Engineer: The target is a putative bacterial endonuclease containing a URI domain. Its site is a largely hydrophobic patch where helices and strands meet, bordered by loops.

The target sequence is: MPKVHGYWVYILSSRSKTLYVGVTNSLVHRVLQHRDGKGSVFTTRYRVARLVHFESFQYIQDAIAREKDWKDWRRERKVALIEKGNPSWSDLAEGWTRGVETPQYDWKRARE

The starting minibinder, 90 residues long, is: QRRLDADGRRLLTKAELEELFADLKKLNAEIEANGSISDEAADAFTKKYKGVSLTNVLKYGEKQGLKKLVQIVYPNIIQKKIEQRKRAAQ

Here is the predicted structure of the unmutated complex.
Amino acid sequence: MPKVHGYWVYILSSRSKTLYVGVTNSLVHRVLQHRDGKGSVFTTRYRVARLVHFESFQYIQDAIAREKDWKDWRRERKVALIEKGNPSWSDLAEGWTRGVETPQYDWKRARE
Amino acid sequence: QRRLDADGRRLLTKAELEELFADLKKLNAEIEANGSISDEAADAFTKKYKGVSLTNVLKYGEKQGLKKLVQIVYPNIIQKKIEQRKRAAQ
């Protein structure tokens, strides 16, 4: 019987491909927090808000283990993982927000 | 008649949000039964709610104690669309 996955490990990227790895039980909420500049000091400072990869898990221990793996990997390995599933580095959550043609989702600039 | 938030996204009325959450419950039931949603169900939901304010949806879901439906279903829709895109590129 299939079981619902309630934990996510995710990778955010800036336009210059600075990467951030996180784990959550509320992926949609967490992604929107990062976009609003309320996610972390690091993602706010480096404008790291594009959702470029995620994986789902039934058990939190598996999600934490996967997060630890990604944090221990060299950058090149994370880049290869991202490009395997998302070669264009698209924002996988783009359909969650509008106005991507204008840079109004630059959350630091939205405060101007 | 269409209402928009500050970012130009569709604001749904209470009745429209009730319908969206009924649709989310159906998709969640499909995920629980099959481990995924069908191509047809994902396409229909995406088309019906194109441009909808996700902040509006999340706020309503939180008020109704249905936040988890949004957190489960929306990532599954993204995953299905990724699969569809990969198949179309073959």

Analyst: Every structure and every effect on binding that we discuss is predicted by computation, not measured. At the start, binder helix 4 lies across target Trp8, Leu27, Val28, Phe54, Leu92 and Trp96, with helix 3 alongside. Each change is made to the binder, on the best version so far, which we call the working design.

Engineer: Asn34 in helix 1 grazes target Pro2. Is Asn34Ile predicted to bind less or more avidly than the start?

Analyst: Less avidly. No reliable pose emerges, and such a faint original contact doesn't explain why.

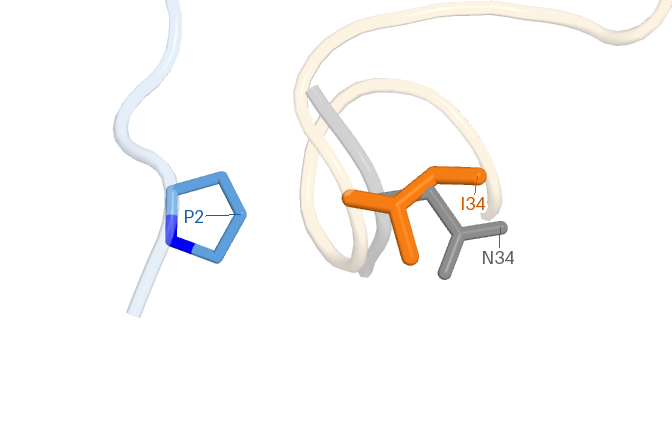
Asn34Ile is overlaid on the earlier pose near target Pro2, with the old side chain gray, the new one orange and target residues blue. Throughout, dashed lines are the polar contacts of just the one model drawn; a bond that most other predictions lack is treated as absent in the text.

Engineer: Gly8, in a loop, just brushes target Arg98. What does Gly8Trp do to the modelled interaction?

Analyst: It loosens it, leaving the binder's placement uncertain. The loop may need glycine's flexibility or small size.

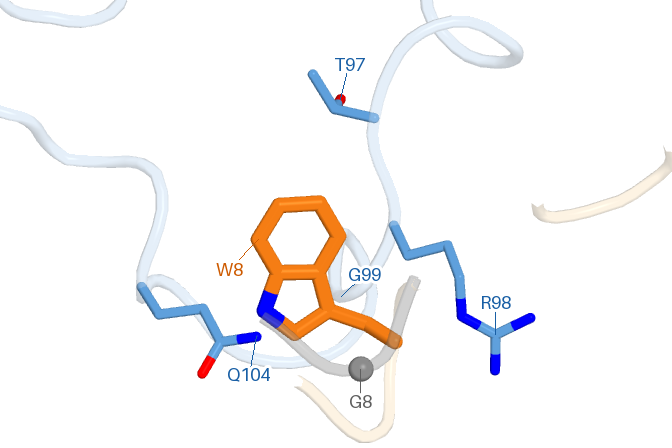
Gly8Trp is overlaid on the earlier pose with target Thr97, Arg98, Gly99 and Gln104.

Engineer: Glu32 in helix 1 rests against target Val4. Is predicted binding stronger or weaker with Glu32Phe?

Analyst: Weaker, with no dependable pose. An aromatic ring could cover valine in principle, but this position may be too exposed to suit one.

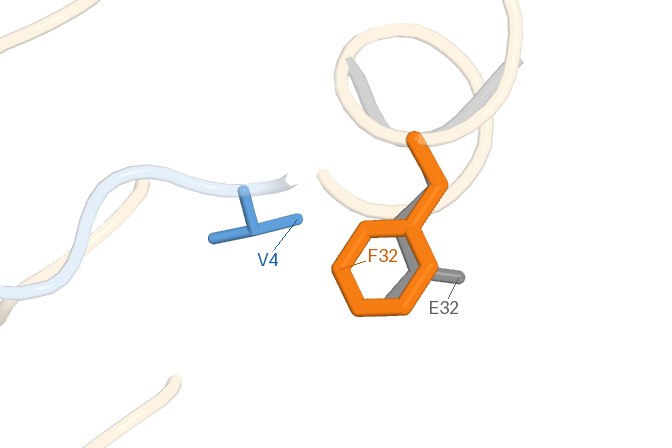
Glu32Phe is overlaid on the earlier pose beside target Val4.

Engineer: Leu58 in helix 3 touches target Val28. Should we expect Leu58Met to bind less or more avidly?

Analyst: Less avidly, and the complex becomes uncertain. Branched leucine may fit against valine better than the more flexible methionine.

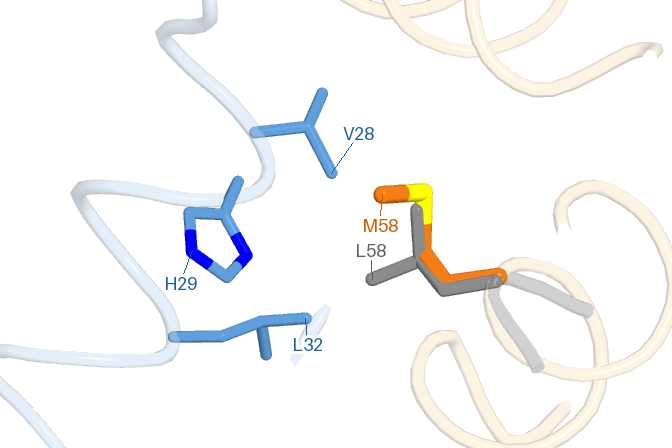
Leu58Met is shown with target Val28, His29 and Leu32.

Engineer: Gln71 in helix 4 lies against target Ser26 and hydrogen-bonds to the backbone of Leu27 and Val28. Say what Gln71Glu does to the interaction.

Analyst: It tightens it greatly in the prediction, and joins the working design. Glu71 keeps those contacts, packs against target Val28 and adds a hydrogen bond to the backbone of His29, though binder Leu54 loses target Leu32. Target residues 27 to 29 begin a helix, where backbone NH groups lack their usual partners. A carboxylate probably caps them better than an amide, since both its oxygens accept hydrogen bonds and its charge suits the helix's positive end.

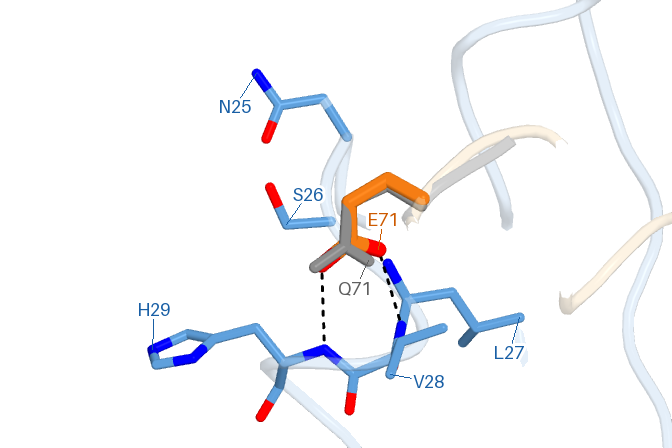
Gln71Glu is shown with target Asn25, Ser26, Leu27, Val28 and His29.

Engineer: Tyr74 in helix 4 leans on target Trp96. Which word fits the computed binding of Tyr74Met, stronger or weaker?

Analyst: Weaker. Met74 touches target Val28 instead, while binder Glu32 picks up target Val4. Neither seems to make up for losing the aromatic ring.

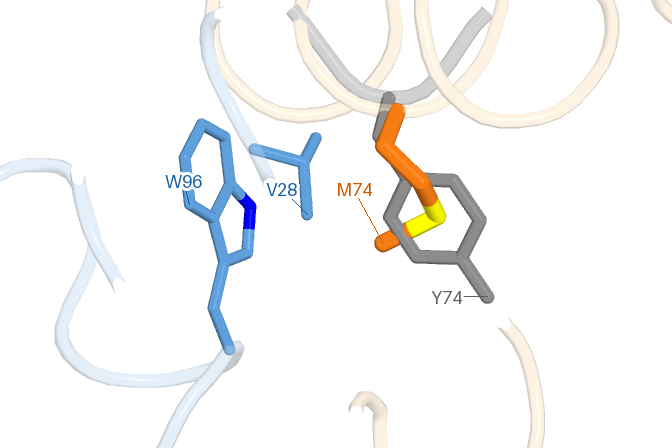
Tyr74Met is shown with target Val28 and Trp96.

Engineer: In the working design, loop residue Gly8 has no consistent target contact. Is Gly8Asp predicted to bind less or more avidly?

Analyst: Far less avidly. Asp8 has no consistent contact either, so the interface offers no explanation. With tryptophan also unfavorable, I suspect the loop needs a backbone shape that glycine adopts most easily.

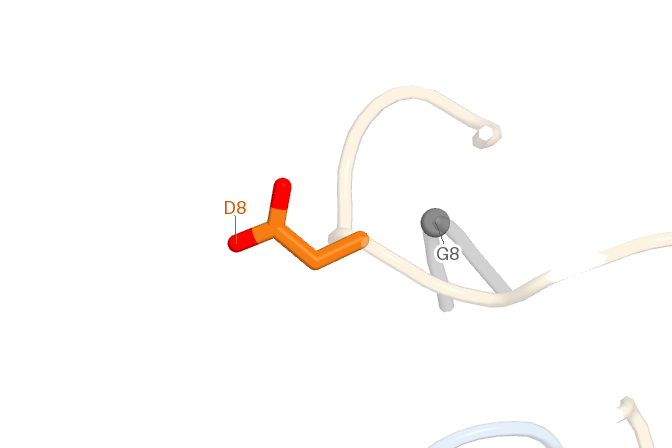
Gly8Asp is shown with the old binder overlaid on the new pose and no target residue close enough to draw.

Engineer: Arg85 in helix 4 skims target Gly85, Asn86, Ser90 and Leu92. How does Arg85Trp affect the modelled interaction?

Analyst: It loosens it severely, and no trustworthy pose remains. This mostly polar edge may accommodate a flexible, charged side chain better than a rigid, bulky ring.

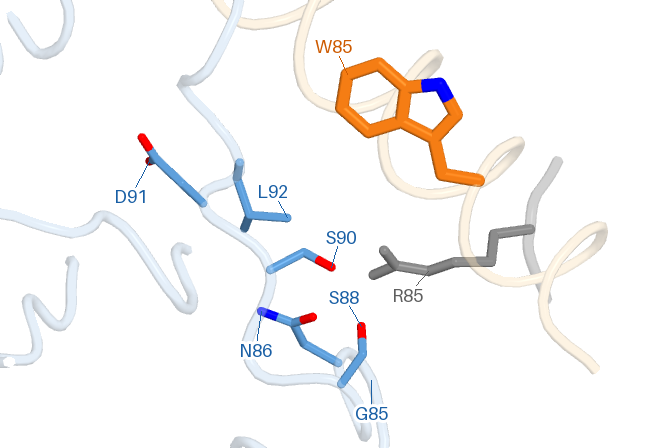
Arg85Trp is overlaid on the earlier pose near target Gly85, Asn86, Ser90 and Leu92.

Engineer: Leu54 in helix 3 sits against target Val28 and Trp96. Stronger or weaker with Leu54Gly?

Analyst: Predicted binding is weaker. Gly54 forms a backbone-to-backbone hydrogen bond with target Trp96, but that apparently cannot replace the hydrophobic surface leucine buries. Glycine may also destabilize the helix.

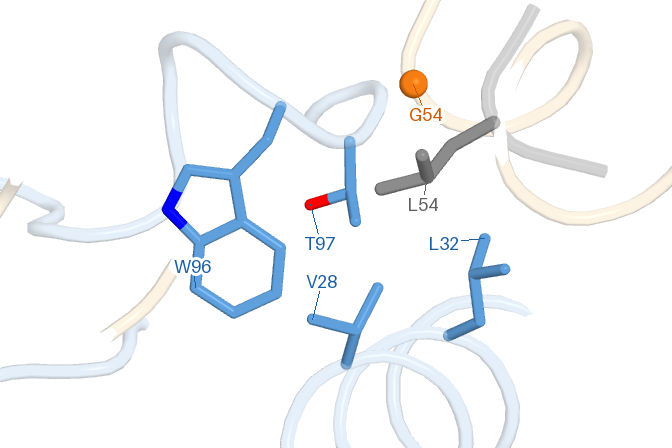
Leu54Gly is shown with target Val28, Leu32, Trp96 and Thr97.

Engineer: Ile31 in helix 1 makes no lasting contact with the target. Is Ile31Leu expected to bind less or more avidly?

Analyst: Far less avidly, with no reliable placement. Target contacts don't account for it; perhaps the altered branching disturbs the binder's own packing.

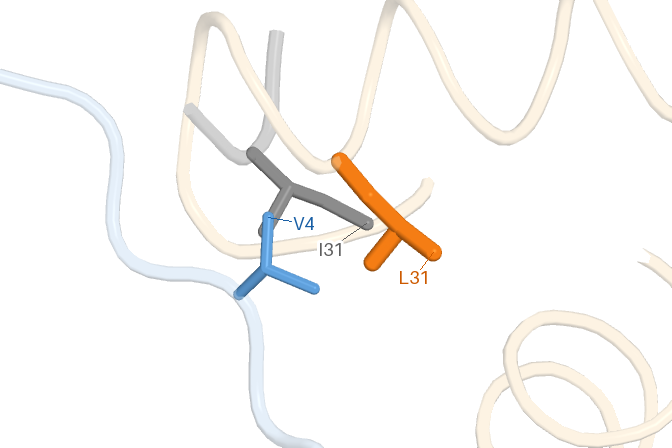
Ile31Leu is shown with target Val4.

Engineer: Back to binder Tyr74, against target Trp96. What does Tyr74Ala do to the predicted interaction?

Analyst: It loosens it sharply, and the pose is unresolved. Alanine costs more than methionine, suggesting that bulk here supports the interface, the binder's fold or both.

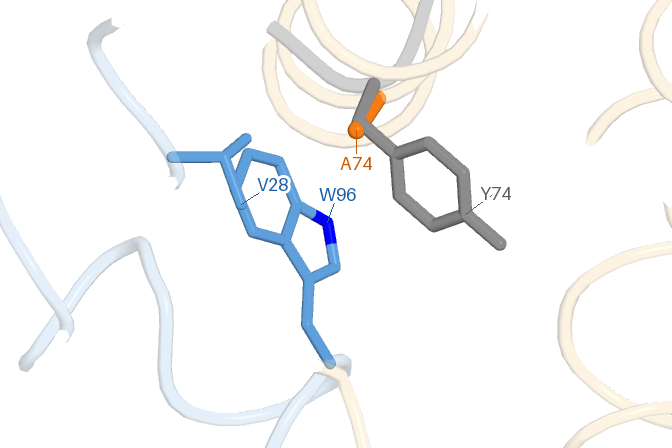
Tyr74Ala is shown with target Val28 and Trp96.

Engineer: Ile78 in helix 4 nestles against target Phe54, Leu92 and Trp96. Is computed binding stronger or weaker with Ile78Leu?

Analyst: Stronger, so the working design becomes Gln71Glu/Ile78Leu. Leu78 keeps those partners and reaches target Ala93. Elsewhere, binder Leu4 gains target Val100, binder Leu54 regains target Leu32, and binder Ile82 meets target Phe54 as binder Pro75 leaves it. Leucine branches farther from the backbone, which probably suits both this hydrophobic patch and the binder's helix.

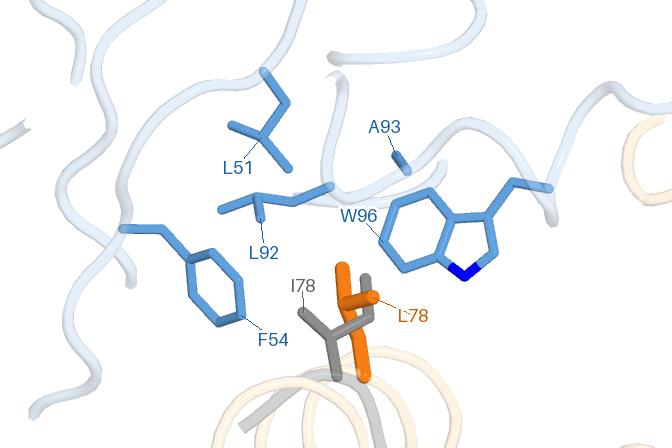
Ile78Leu is shown with target Leu51, Phe54, Leu92, Ala93 and Trp96.

Engineer: Pro75 in helix 4 now touches target Trp8, Leu27 and Val28. Does Pro75Val bind less or more avidly in the prediction?

Analyst: More avidly, and it is carried forward. Val75 keeps target Trp8 and Leu27 and exchanges Val28 for Phe54 and Trp96. Binder Lys67 trades a hydrogen bond to target Ser26 for packing against His29, binder Lys68 hydrogen-bonds to the backbone of target Gly6, and binder Glu71 reaches target Trp8. Meanwhile, binder Tyr74 and Leu78 lose target Trp96 and Ala93, respectively. Valine plausibly fills the aromatic-lined hollow better, while giving the helix the backbone NH that proline lacks.

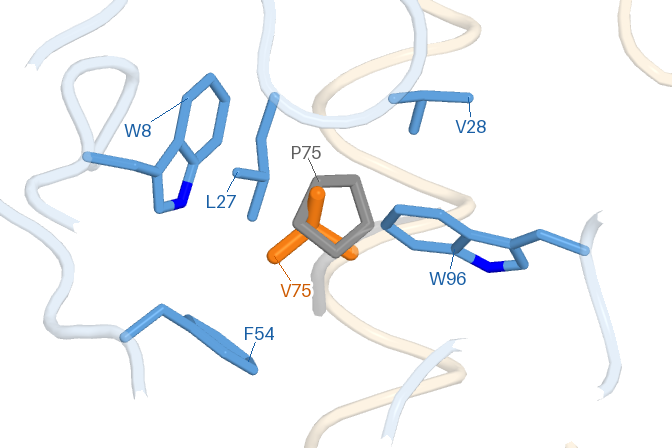
Pro75Val is shown with target Trp8, Leu27, Val28, Phe54 and Trp96.

Engineer: Arg10, in a loop, lies on target Val100. Say what Arg10Met does to the modelled interaction.

Analyst: Nothing notable; it holds, and arginine stays. Met10 also touches target Val100, so either long side chain seems to serve. Binder Arg9 gains target Arg98, while binder Asp7 comes near the like-charged target Asp36.

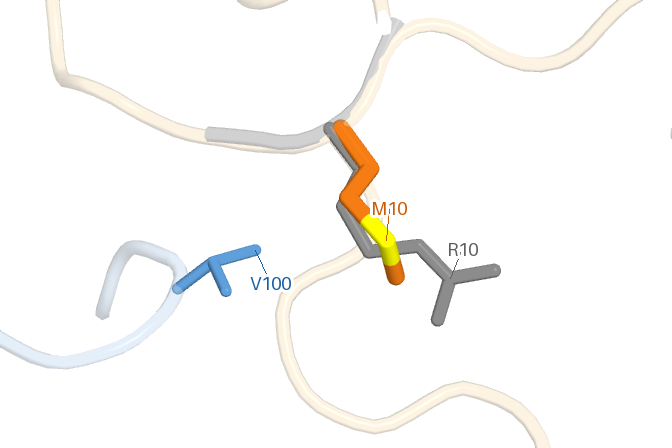
Arg10Met is shown with target Val100.

Engineer: Binder Leu54 now contacts target Val28, Leu32 and Trp96. Stronger or weaker with Leu54Met?

Analyst: Neither; predicted binding is about equal, so leucine remains. Met54 keeps target Leu32 and Trp96 but not Val28. Taken with glycine, this suggests that hydrophobic bulk matters more here than exact shape.

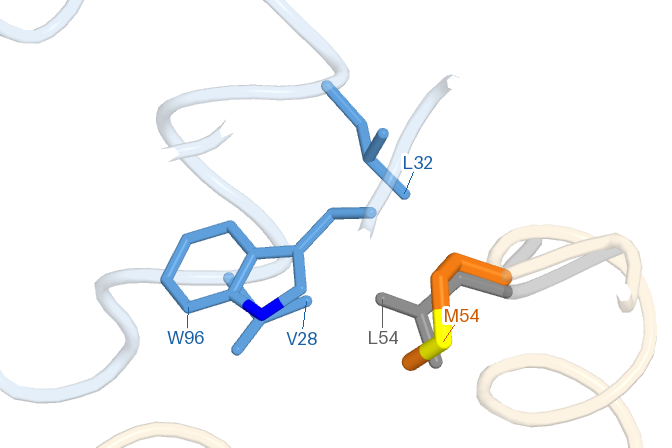
Leu54Met is shown with target Val28, Leu32 and Trp96.

Engineer: Ala33 in helix 1 only just reaches target Pro2. Should Ala33Leu bind less or more avidly?

Analyst: About equally avidly, by the prediction, and it isn't adopted. Leu33 still only grazes target Pro2, so the larger side chain probably buries little extra surface.

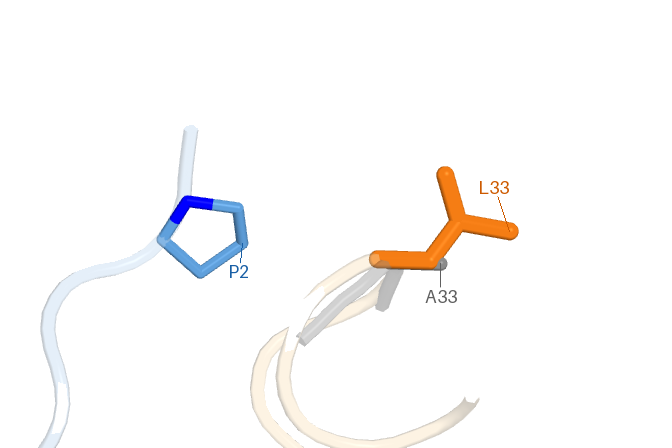
Ala33Leu is shown with target Pro2.

Engineer: Binder Val75 sits among target Trp8, Leu27, Phe54 and Trp96. What does Val75Lys do to the computed interaction?

Analyst: It loosens it drastically, leaving no credible pose. Proline and valine are both compact and nonpolar, whereas lysine would probably push a long, charged side chain into a hollow with no countercharge.

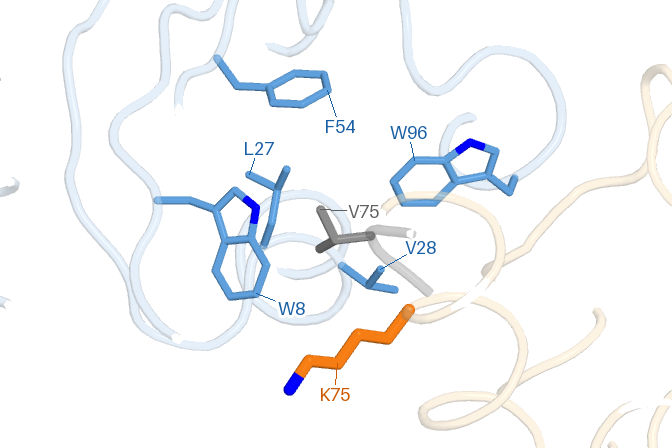
Val75Lys is shown with target Trp8, Leu27, Val28, Phe54 and Trp96.

Engineer: Lys50, in a loop, has no regular partner on the target. Is predicted binding stronger or weaker with Lys50His?

Analyst: Neither, and the working design keeps lysine. His50 does settle against target Arg98, but that contact may be too exposed to add much.

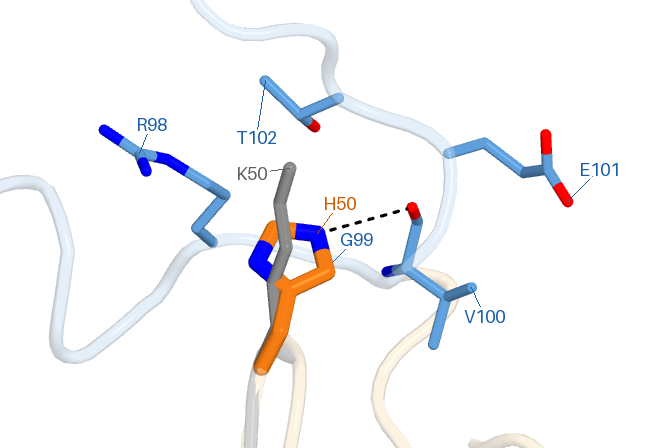
Lys50His is shown with target Arg98, Gly99, Val100, Glu101 and Thr102.

Engineer: Binder Leu78 touches target Phe54, Leu92 and Trp96. With Val75 in the binder, is the reversal Leu78Ile expected to bind less or more avidly?

Analyst: Less avidly. Ile78 touches the same residues, and binder Asp7 approaches the like-charged target Asp36. Leucine is preferred even without reaching target Ala93, so its shape or helix preference is a likelier reason than that contact.

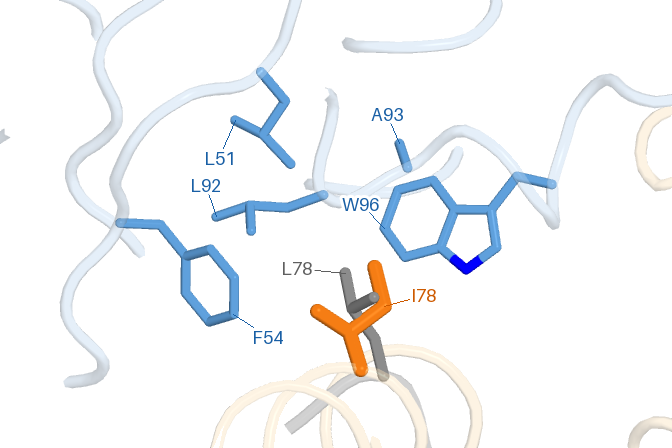
Leu78Ile is shown with target Leu51, Phe54, Leu92, Ala93 and Trp96.

Engineer: Which design comes out best overall?

Analyst: Gln71Glu/Pro75Val/Ile78Leu, which has a confidently modelled interface and is predicted to bind far better than the start.

Its sequence is: QRRLDADGRRLLTKAELEELFADLKKLNAEIEANGSISDEAADAFTKKYKGVSLTNVLKYGEKQGLKKLVEIVYVNILQKKIEQRKRAAQ

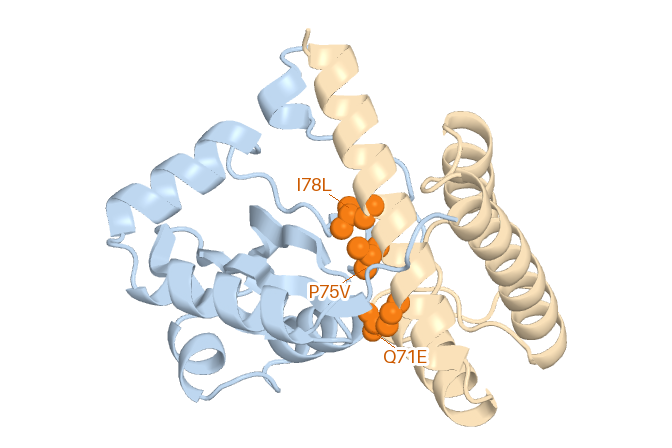
The whole final complex shows the target in pale blue and the binder in pale orange, with the Gln71Glu/Pro75Val/Ile78Leu side chains as orange spheres.

Engineer: So what does this target want from a binder?

Analyst: The predictions favor an interface carried by binder helix 4. They favor glutamate at 71 to cap the backbone of target Leu27 through His29, compact, nonpolar valine at 75 among target Trp8, Leu27, Phe54 and Trp96, and leucine at 78 against target Phe54, Leu92 and Trp96. In helix 3, they favor leucine or methionine at 54, covering target Leu32 and Trp96, and leucine at 58 against target Val28.

They also favor keeping binder Gly8, Ile31 and Tyr74, possibly because these help shape the binder itself. The changes they discourage are lysine in the hydrophobic hollow, very small residues at binder positions 54 and 74, and hydrophobic substitutions around the rim, which leave predicted binding unchanged at best.